# Nanobody edits against a Novosphingobium DUF600 family protein

The site on this Novosphingobium DUF600 family protein posed a mixed chemical problem. Acidic side chains, which are costly to strip of water, lay among aromatic and other nonpolar groups, and a 120-residue nanobody had to accommodate both. All structures and binding outcomes here were computed by a prediction model, not measured.

Target: MGSSDSADRQSNYRRIVDIIDEFVESDGKIFSYCMADDGFVSIAVYSEEGDHILRHDMLDKLSDPVLDAWYAEPKGKRWEYFELIINDADFTFDFTYPGEFDPDEGWSDRETRLLEKNLGRKPVDYGSAEGWVYPE

Starting nanobody: QVQLQESGGGSVQAGGSLRLSCVASGSTLSNSYVDWYRQAPGKQRELVAGIIGRGLTIYGDFVKGRFTISRDNAKNTVYLQMDSLKPEDTAVYYCAAGPLGSGSSGEIYWGHGTQVTVSS

Predicted complex (target, then binder):
């Protein structure tokens, strides 16, 4: 049970990294925040672009891989969200589980805090014609 | 242009009820998380309620069953029903939603806020 299931689980997360590497071209760090629940996923992918951050729309490419990884975890041991840093050839996942986060922090505040934690306070380019969004 | 607009705030006596609305224009809320926050003068912003997906919800500890968040996708609106209001619920209430937009966009948006005042 453990080692075979563990190898299958690890390949699910490698698949997520491989997809991001394929579709996001950046010389800097890449940060991804993914939240999942039964039948739901929220996906943010950001790349560090020197003095600003670029957000990538990866929902269509990552929804199934992220949900597959989440469902592959044993019931009762599924993460609430993960933070993923990709830096050159290395990557690191940091999983947060139910009971390990501030229940009084809303999801919008959580995403902002994690972005600033991982990539710092920089203007964000969301790819809109309205330009960059500056941190307060 | 994506915008969020709150409405439904006002003044009410303790024990009363109010229903706040958060309406999005320029994007749909159906695939977004939507949070309600509040901020009283001199205090930090705090979570009131949030909703995602098919109706998975979270509530701030102080709510204690008094408030209910809900979503009407046909009207692109999220509601906060506030019952059994107390003077300490007096604050400006904000909705925030994200990610909103299409294509490469996925920005988090904040409304302008609506004042709720509860008198004893």
């Amino acid at each position: 049970m453990g080692s075979s299931d563990s190898a299958d689980r690890q390949s699910n997360y490698r698949r997520i990294v491989d997809i991001i590497d394929e579709f996001v071209e950046s010389d800097g760090k890449i940060f991804s925040y993914c939240m999942a629940d039964d039948g739901f996923v929220s996906i943010a992918v950001y790349s560090e672009e020197g003095d600003h951050i670029l957000r990538h729309d990866m929902l269509d490419k990552l929804s199934d891989p992220v949900l597959d990884a989440w469902y592959a975890e044993p019931k009762g041991k599924r993460w609430e969200y993960f933070e993923l840093i990709i830096n050159d050839a290395d990557f690191t996942f940091d999983f947060t589980y139910p009971g390990e986060f501030d229940p009084d922090e809303g999801w919008s505040d959580r995403e902002t805090r994690l972005l600033e934690k991982n990539l710092g306070r920089k203007p964000v380019d969301y790819g809109s014609a309205e330009g960059w969004v500056y941190p307060e | 242009q994506v915008q969020l607009q709150e409405s439904g705030g006002g003044s009410v006596q303790a024990g009363g009820s109010l229903r706040l609305s958060c309406v999005a224009s320029g994007s749909t809320l159906s695939n977004s998380y939507v949070d309600w926050y509040r901020q009283a003068p001199g205090k930090q912003r705090e979570l009131v309620a949030g909703i995602i997906g098919r109706g998975l919800t979270i509530y701030g500890d102080f709510v204690k069953g008094r408030f209910t968040i809900s979503r009407d996708n046909a009207k692109n609106t999220v509601y906060l029903q506030m019952d059994s209001l107390k003077p300490e619920d007096t604050a400006v209430y904000y909705c925030a939603a994200g990610p909103l937009g299409s294509g490469s966009s996925g920005e988090i948006y904040w409304g302008h806020g609506t004042q709720v005042t509860v008198s004893s």

Numbering runs sequentially along each chain, without an antibody scheme. A script made every edit on the binder's running best.

## Y33E, I52M and Y59L

Together, Y33E, I52M and Y59L were predicted to strongly disfavor binding. In the starting binder, Y33 in CDR1 and I52 in CDR2 both rested against target W107, while Y59 had no lasting contact. The candidate could not be placed reliably. Replacing a ring with an acid near target E111 may have hurt.

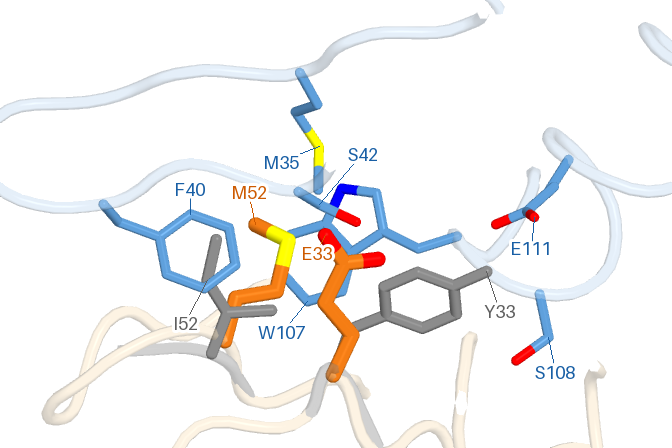
Y33E and I52M overlaid on the earlier pose near target F40, W107 and E111, with old side chains gray, new ones orange and target residues blue. The close-ups each come from a single predicted structure, whose polar contacts are dashed; a bond that most other predictions lack is treated as absent in the text.

## R54S

R54S greatly strengthened the predicted interaction and became the running best. Despite its charge, the CDR2 arginine had only grazed target D38. Serine packed against target D37 and hydrogen-bonded to it, suggesting that a short donor fitted better. An unfavorable approach between binder D61 and target D104 also disappeared.

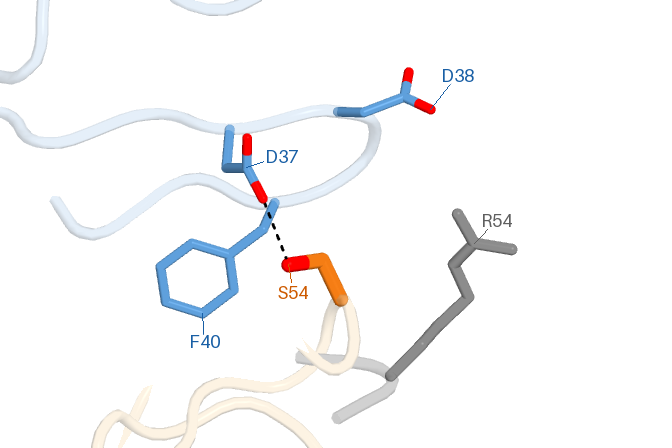
R54S beside target D37, D38 and F40.

## S54A and G106N

The S54A and G106N pair sharply decreased predicted affinity, leaving no dependable pose. Alanine lacked the hydroxyl that had bonded to target D37. Binder G106, in CDR3, had bonded to target R55 through its backbone, perhaps in a conformation that asparagine strained.

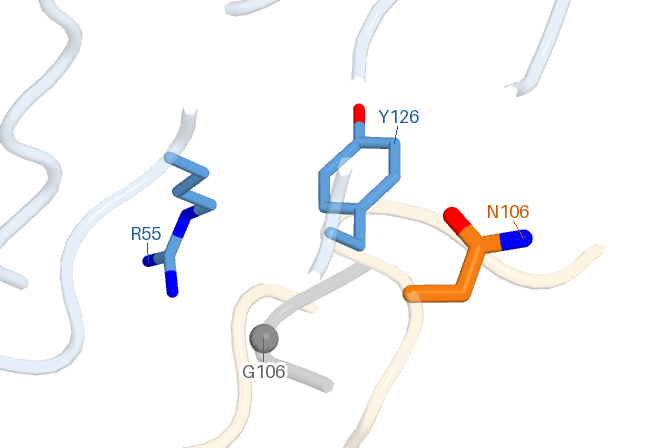
G106N overlaid on the earlier pose near target R55 and Y126.

## S105Y

With S105Y, the predicted verdict was essentially no change, and serine stayed. This CDR3 residue had brushed target R55 and Y126, whereas tyrosine lay against target G127 and S128. The loop evidently had room for a ring but gained little from it.

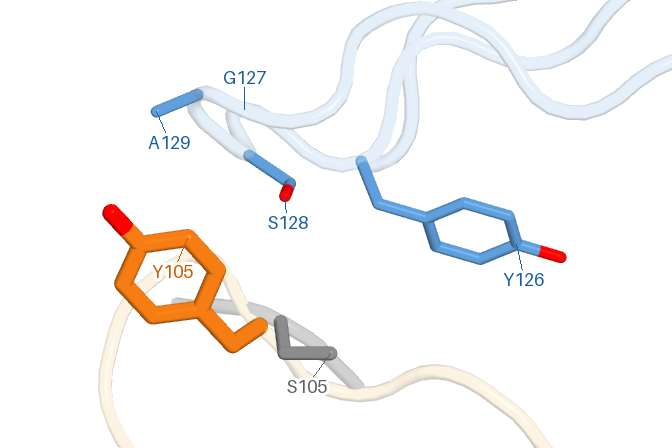
S105Y beside target Y126, G127 and S128.

## S54W

S54W strongly disfavored binding in the model. Tryptophan gave up the bond to target D37 and leaned on target G39. Binder Y33 lost its packing on target M35 and S42, and binder D61 again approached target D104, so the bulky ring probably disturbed the wider fit.

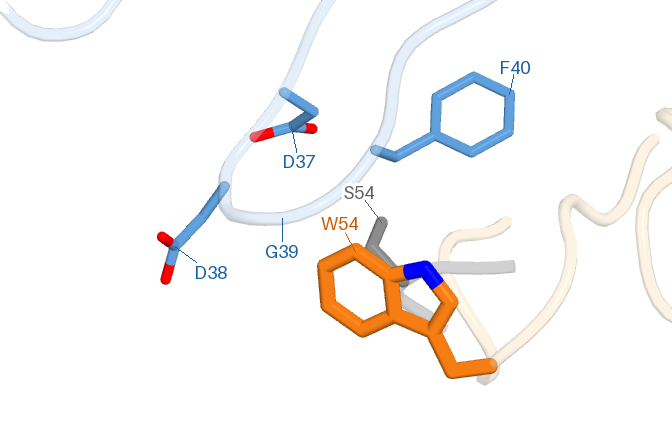
S54W beside target D37, G39 and F40.

## S54I and G106D

S54I with G106D greatly weakened the predicted interaction, and no reliable complex emerged. Isoleucine could not hydrogen-bond to target D37. Aspartate might have paired with target R55, which the binder's glycine backbone had engaged, but any such benefit failed to rescue the pair.

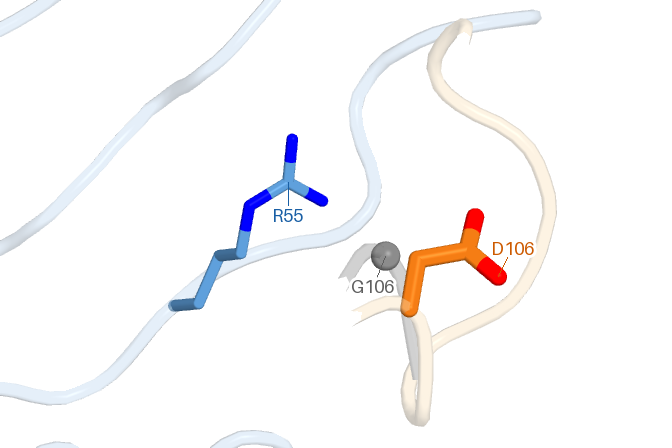
G106D beside target R55.

## S54G

S54G sharply lowered predicted affinity. Glycine kept no steady contact where serine had held target D37, and the like charges of binder D61 and target D104 drew close again. This single edit suggested that smallness was insufficient and that the serine hydroxyl mattered.

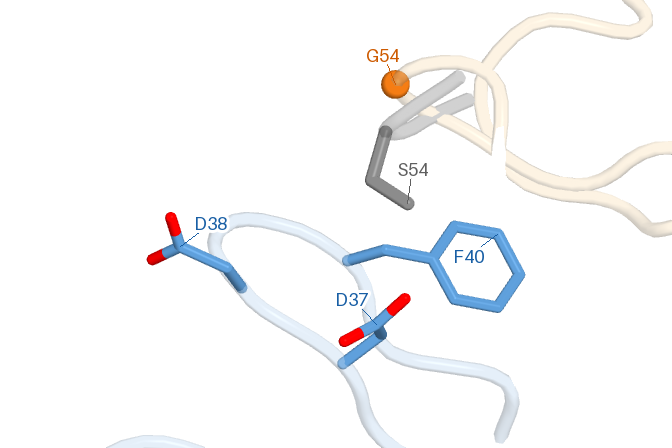
S54G beside target D37, D38 and F40.

## Y33F and G101R

For Y33F with G101R, the predicted verdict was improvement, and both entered the running best. Phenylalanine kept the packing on target S42, W107 and S108, but lost target M35 and the hydrogen bond to target E111. In CDR3, glycine had offered no stable contact, whereas arginine lay against target D57 and L59 and formed salt bridges with D57 and D60. Nearby, binder P99, S104 and S105 gained contacts with target R55 or Y126. Charge pairing plausibly drove the gain, although neither edit was tested alone.

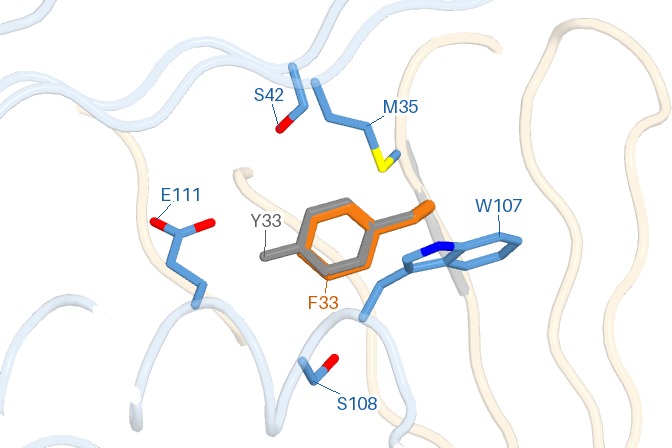
Y33F beside target M35, S42, W107 and E111.

## S32A, F33L and I51F

Combined, S32A, F33L and I51F were predicted to disfavor binding heavily, with no trustworthy pose. Binder S32 and I51 had only skimmed target F40 and W107, respectively. Leucine may have covered target W107 less well than the flat F33 ring, or the added bulk at binder position 51 may have distorted CDR2.

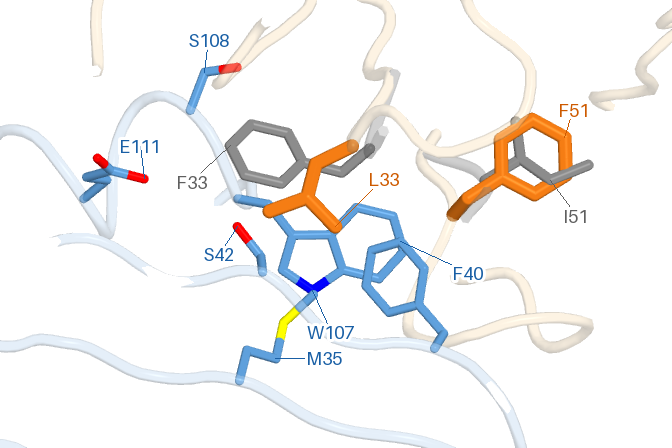
F33L and I51F overlaid on the earlier pose near target F40, S42 and W107.

## F33R and E107D

F33R with E107D greatly weakened the modelled interaction and shifted the pose. Arginine gave up the ring's packing and merely grazed target S108. In CDR3, the shorter aspartate lost the glutamate's contact with target Y126, and binder R101 no longer packed on target D57. Lost packing in both loops probably loosened the fit.

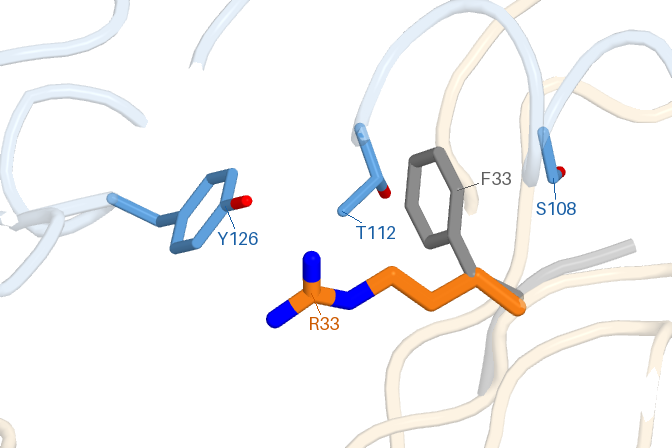
F33R near target S108, T112 and Y126, with the old binder overlaid on the new pose.

## I52F and R101L

I52F and R101L together sharply decreased predicted affinity, and the binder could not be placed with confidence. Leucine could not replace the arginine's salt bridges to target D57 and D60. Phenylalanine may also have been too rigid for the space that isoleucine had filled against target D37, F40 and W107.

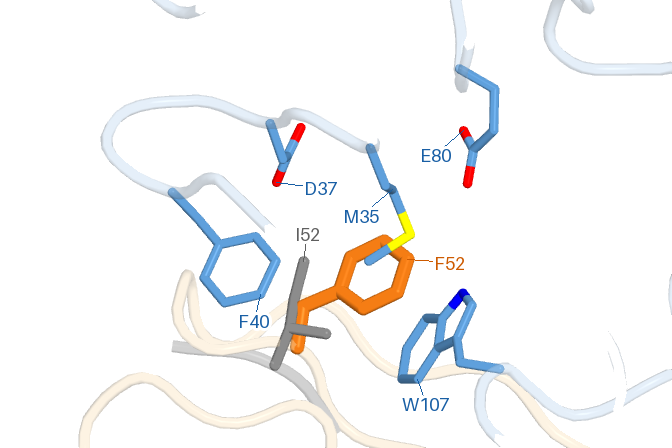
I52F overlaid on the earlier pose near target D37, F40 and W107.

## I52M, L56R and E107Q

The predicted verdict on I52M, L56R and E107Q was improvement, and all were carried forward. Flexible methionine kept the isoleucine's contacts and reached target M35, which binder F33 also regained. In CDR2, leucine had hardly met the target, but arginine formed salt bridges with target D37 and E80. Glutamine stayed on target Y126 while removing a negative charge near target E130. These gains apparently outweighed lost contacts with target E136, though no edit could be credited alone. I52M had also appeared in the first candidate, so its company evidently mattered.

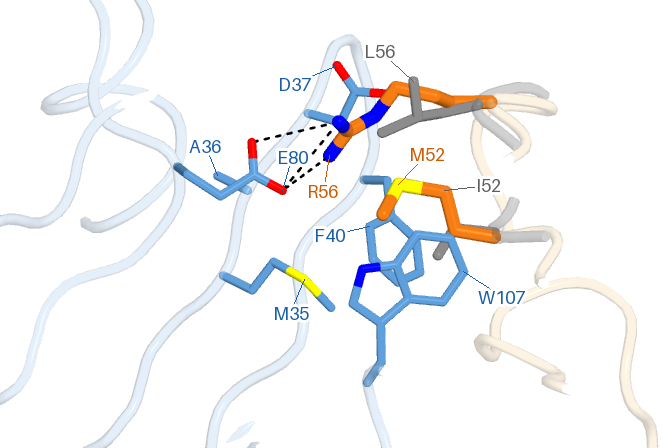
I52M and L56R among target M35, D37, F40, E80 and W107.

## S54D and S104L

S54D with S104L strongly disfavored binding in the prediction, giving no credible pose. Aspartate replaced the hydroxyl bonded to target D37 with a like charge, a probable source of repulsion. Leucine added bulk in CDR3, where serine had fitted against target Y126.

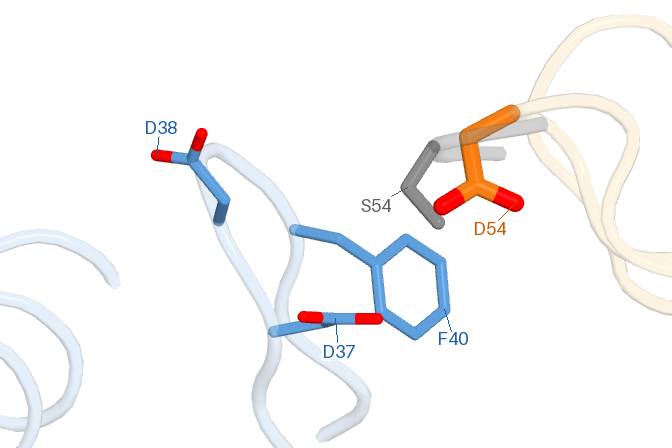
S54D beside target D37, D38 and F40.

## G53F, R56Y and G103T

G53F, R56Y and G103T greatly weakened the predicted interaction. Phenylalanine settled on target F40, which glycine had only brushed, and tyrosine packed on target F40 and W107. Threonine, like the glycine before it, hardly engaged the target. However, the salt bridges to target D37 and E80 vanished, as did binder S54's hydrogen bond. Aromatic packing seemed a poor substitute for those polar contacts.

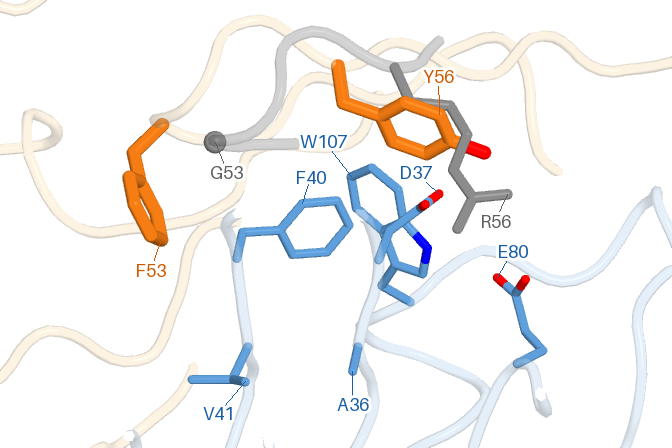
R56Y and G53F near target D37, F40, E80 and W107.

## D35F, G50N and S104F

D35F, G50N and S104F sharply decreased predicted affinity and produced a different pose. Binder D35, in CDR1, had hydrogen-bonded to the backbone of target W107 and S108, which a phenylalanine side chain could not do. Binder F35 lay on target Y126 and W132 instead, N50 grazed Y126, and F104 had moved from Y126 to target G39 and V41. Losing the aspartate anchor may have unseated the binder.

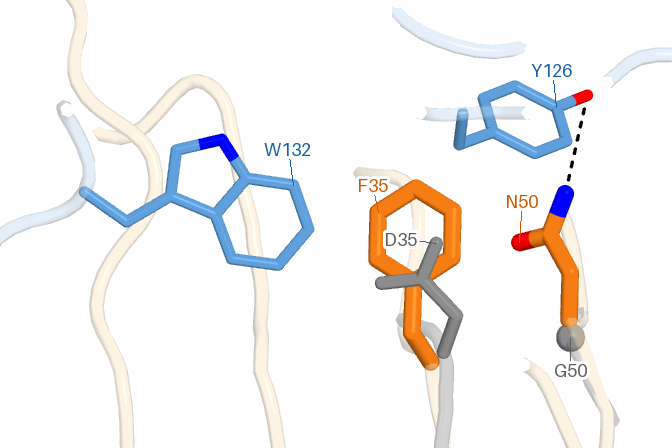
D35F and G50N near target Y126 and W132, with the old binder overlaid on the new pose.

## M52Y, R56K and S104I

For M52Y, R56K and S104I, the predicted verdict was severe impairment. Tyrosine hydrogen-bonded to target E80 but gave up methionine's packing on target M35, F40 and W107. Lysine still touched target D37 yet formed neither salt bridge, suggesting that arginine's reach and shape mattered beyond its charge. Isoleucine lost serine's contact with target Y126.

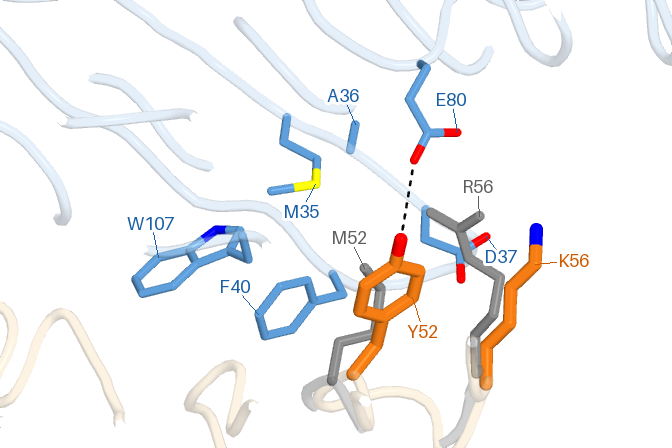
M52Y and R56K among target M35, D37, F40, E80 and W107.

## The overall best design

The overall best carried Y33F, I52M, R54S, L56R, G101R and E107Q. It had a confidently modelled interface and was predicted to bind far better than the start.

Final nanobody: QVQLQESGGGSVQAGGSLRLSCVASGSTLSNSFVDWYRQAPGKQRELVAGIMGSGRTIYGDFVKGRFTISRDNAKNTVYLQMDSLKPEDTAVYYCAAGPLRSGSSGQIYWGHGTQVTVSS

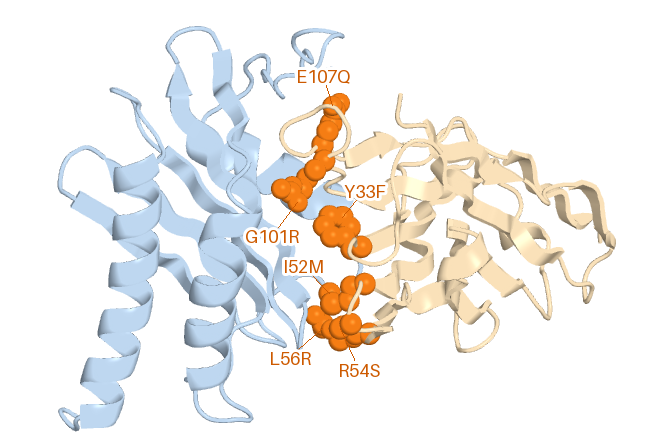
The final complex, with the target pale blue, the binder pale orange and side chains that differ from the start as orange spheres.

## What this target wants from a binder

The predictions favored nonpolar packing around target M35, F40 and W107, supplied by an aromatic ring at binder position 33 and a flexible methionine at 52. Binder D35, Y37 and R45 held the adjoining target stretch from G106 to D109 through hydrogen bonds, packing and a salt bridge.

At the acidic patches, the predictions favored a small hydroxyl at binder position 54 for target D37, arginine at 56 for target D37 and E80, and arginine at 101 for target D57 and D60. Near target R55 and Y126, they favored keeping binder S104 and G106 small, with neutral glutamine at 107.

The clearest thing to avoid was replacing binder S54, since both glycine and tryptophan alone were predicted to be very costly. Evidence from combined edits, and so less certain, also argued against charge at binder position 33, rings at 35 or 52, bulk at 104, and giving up the arginine at 56 or 101.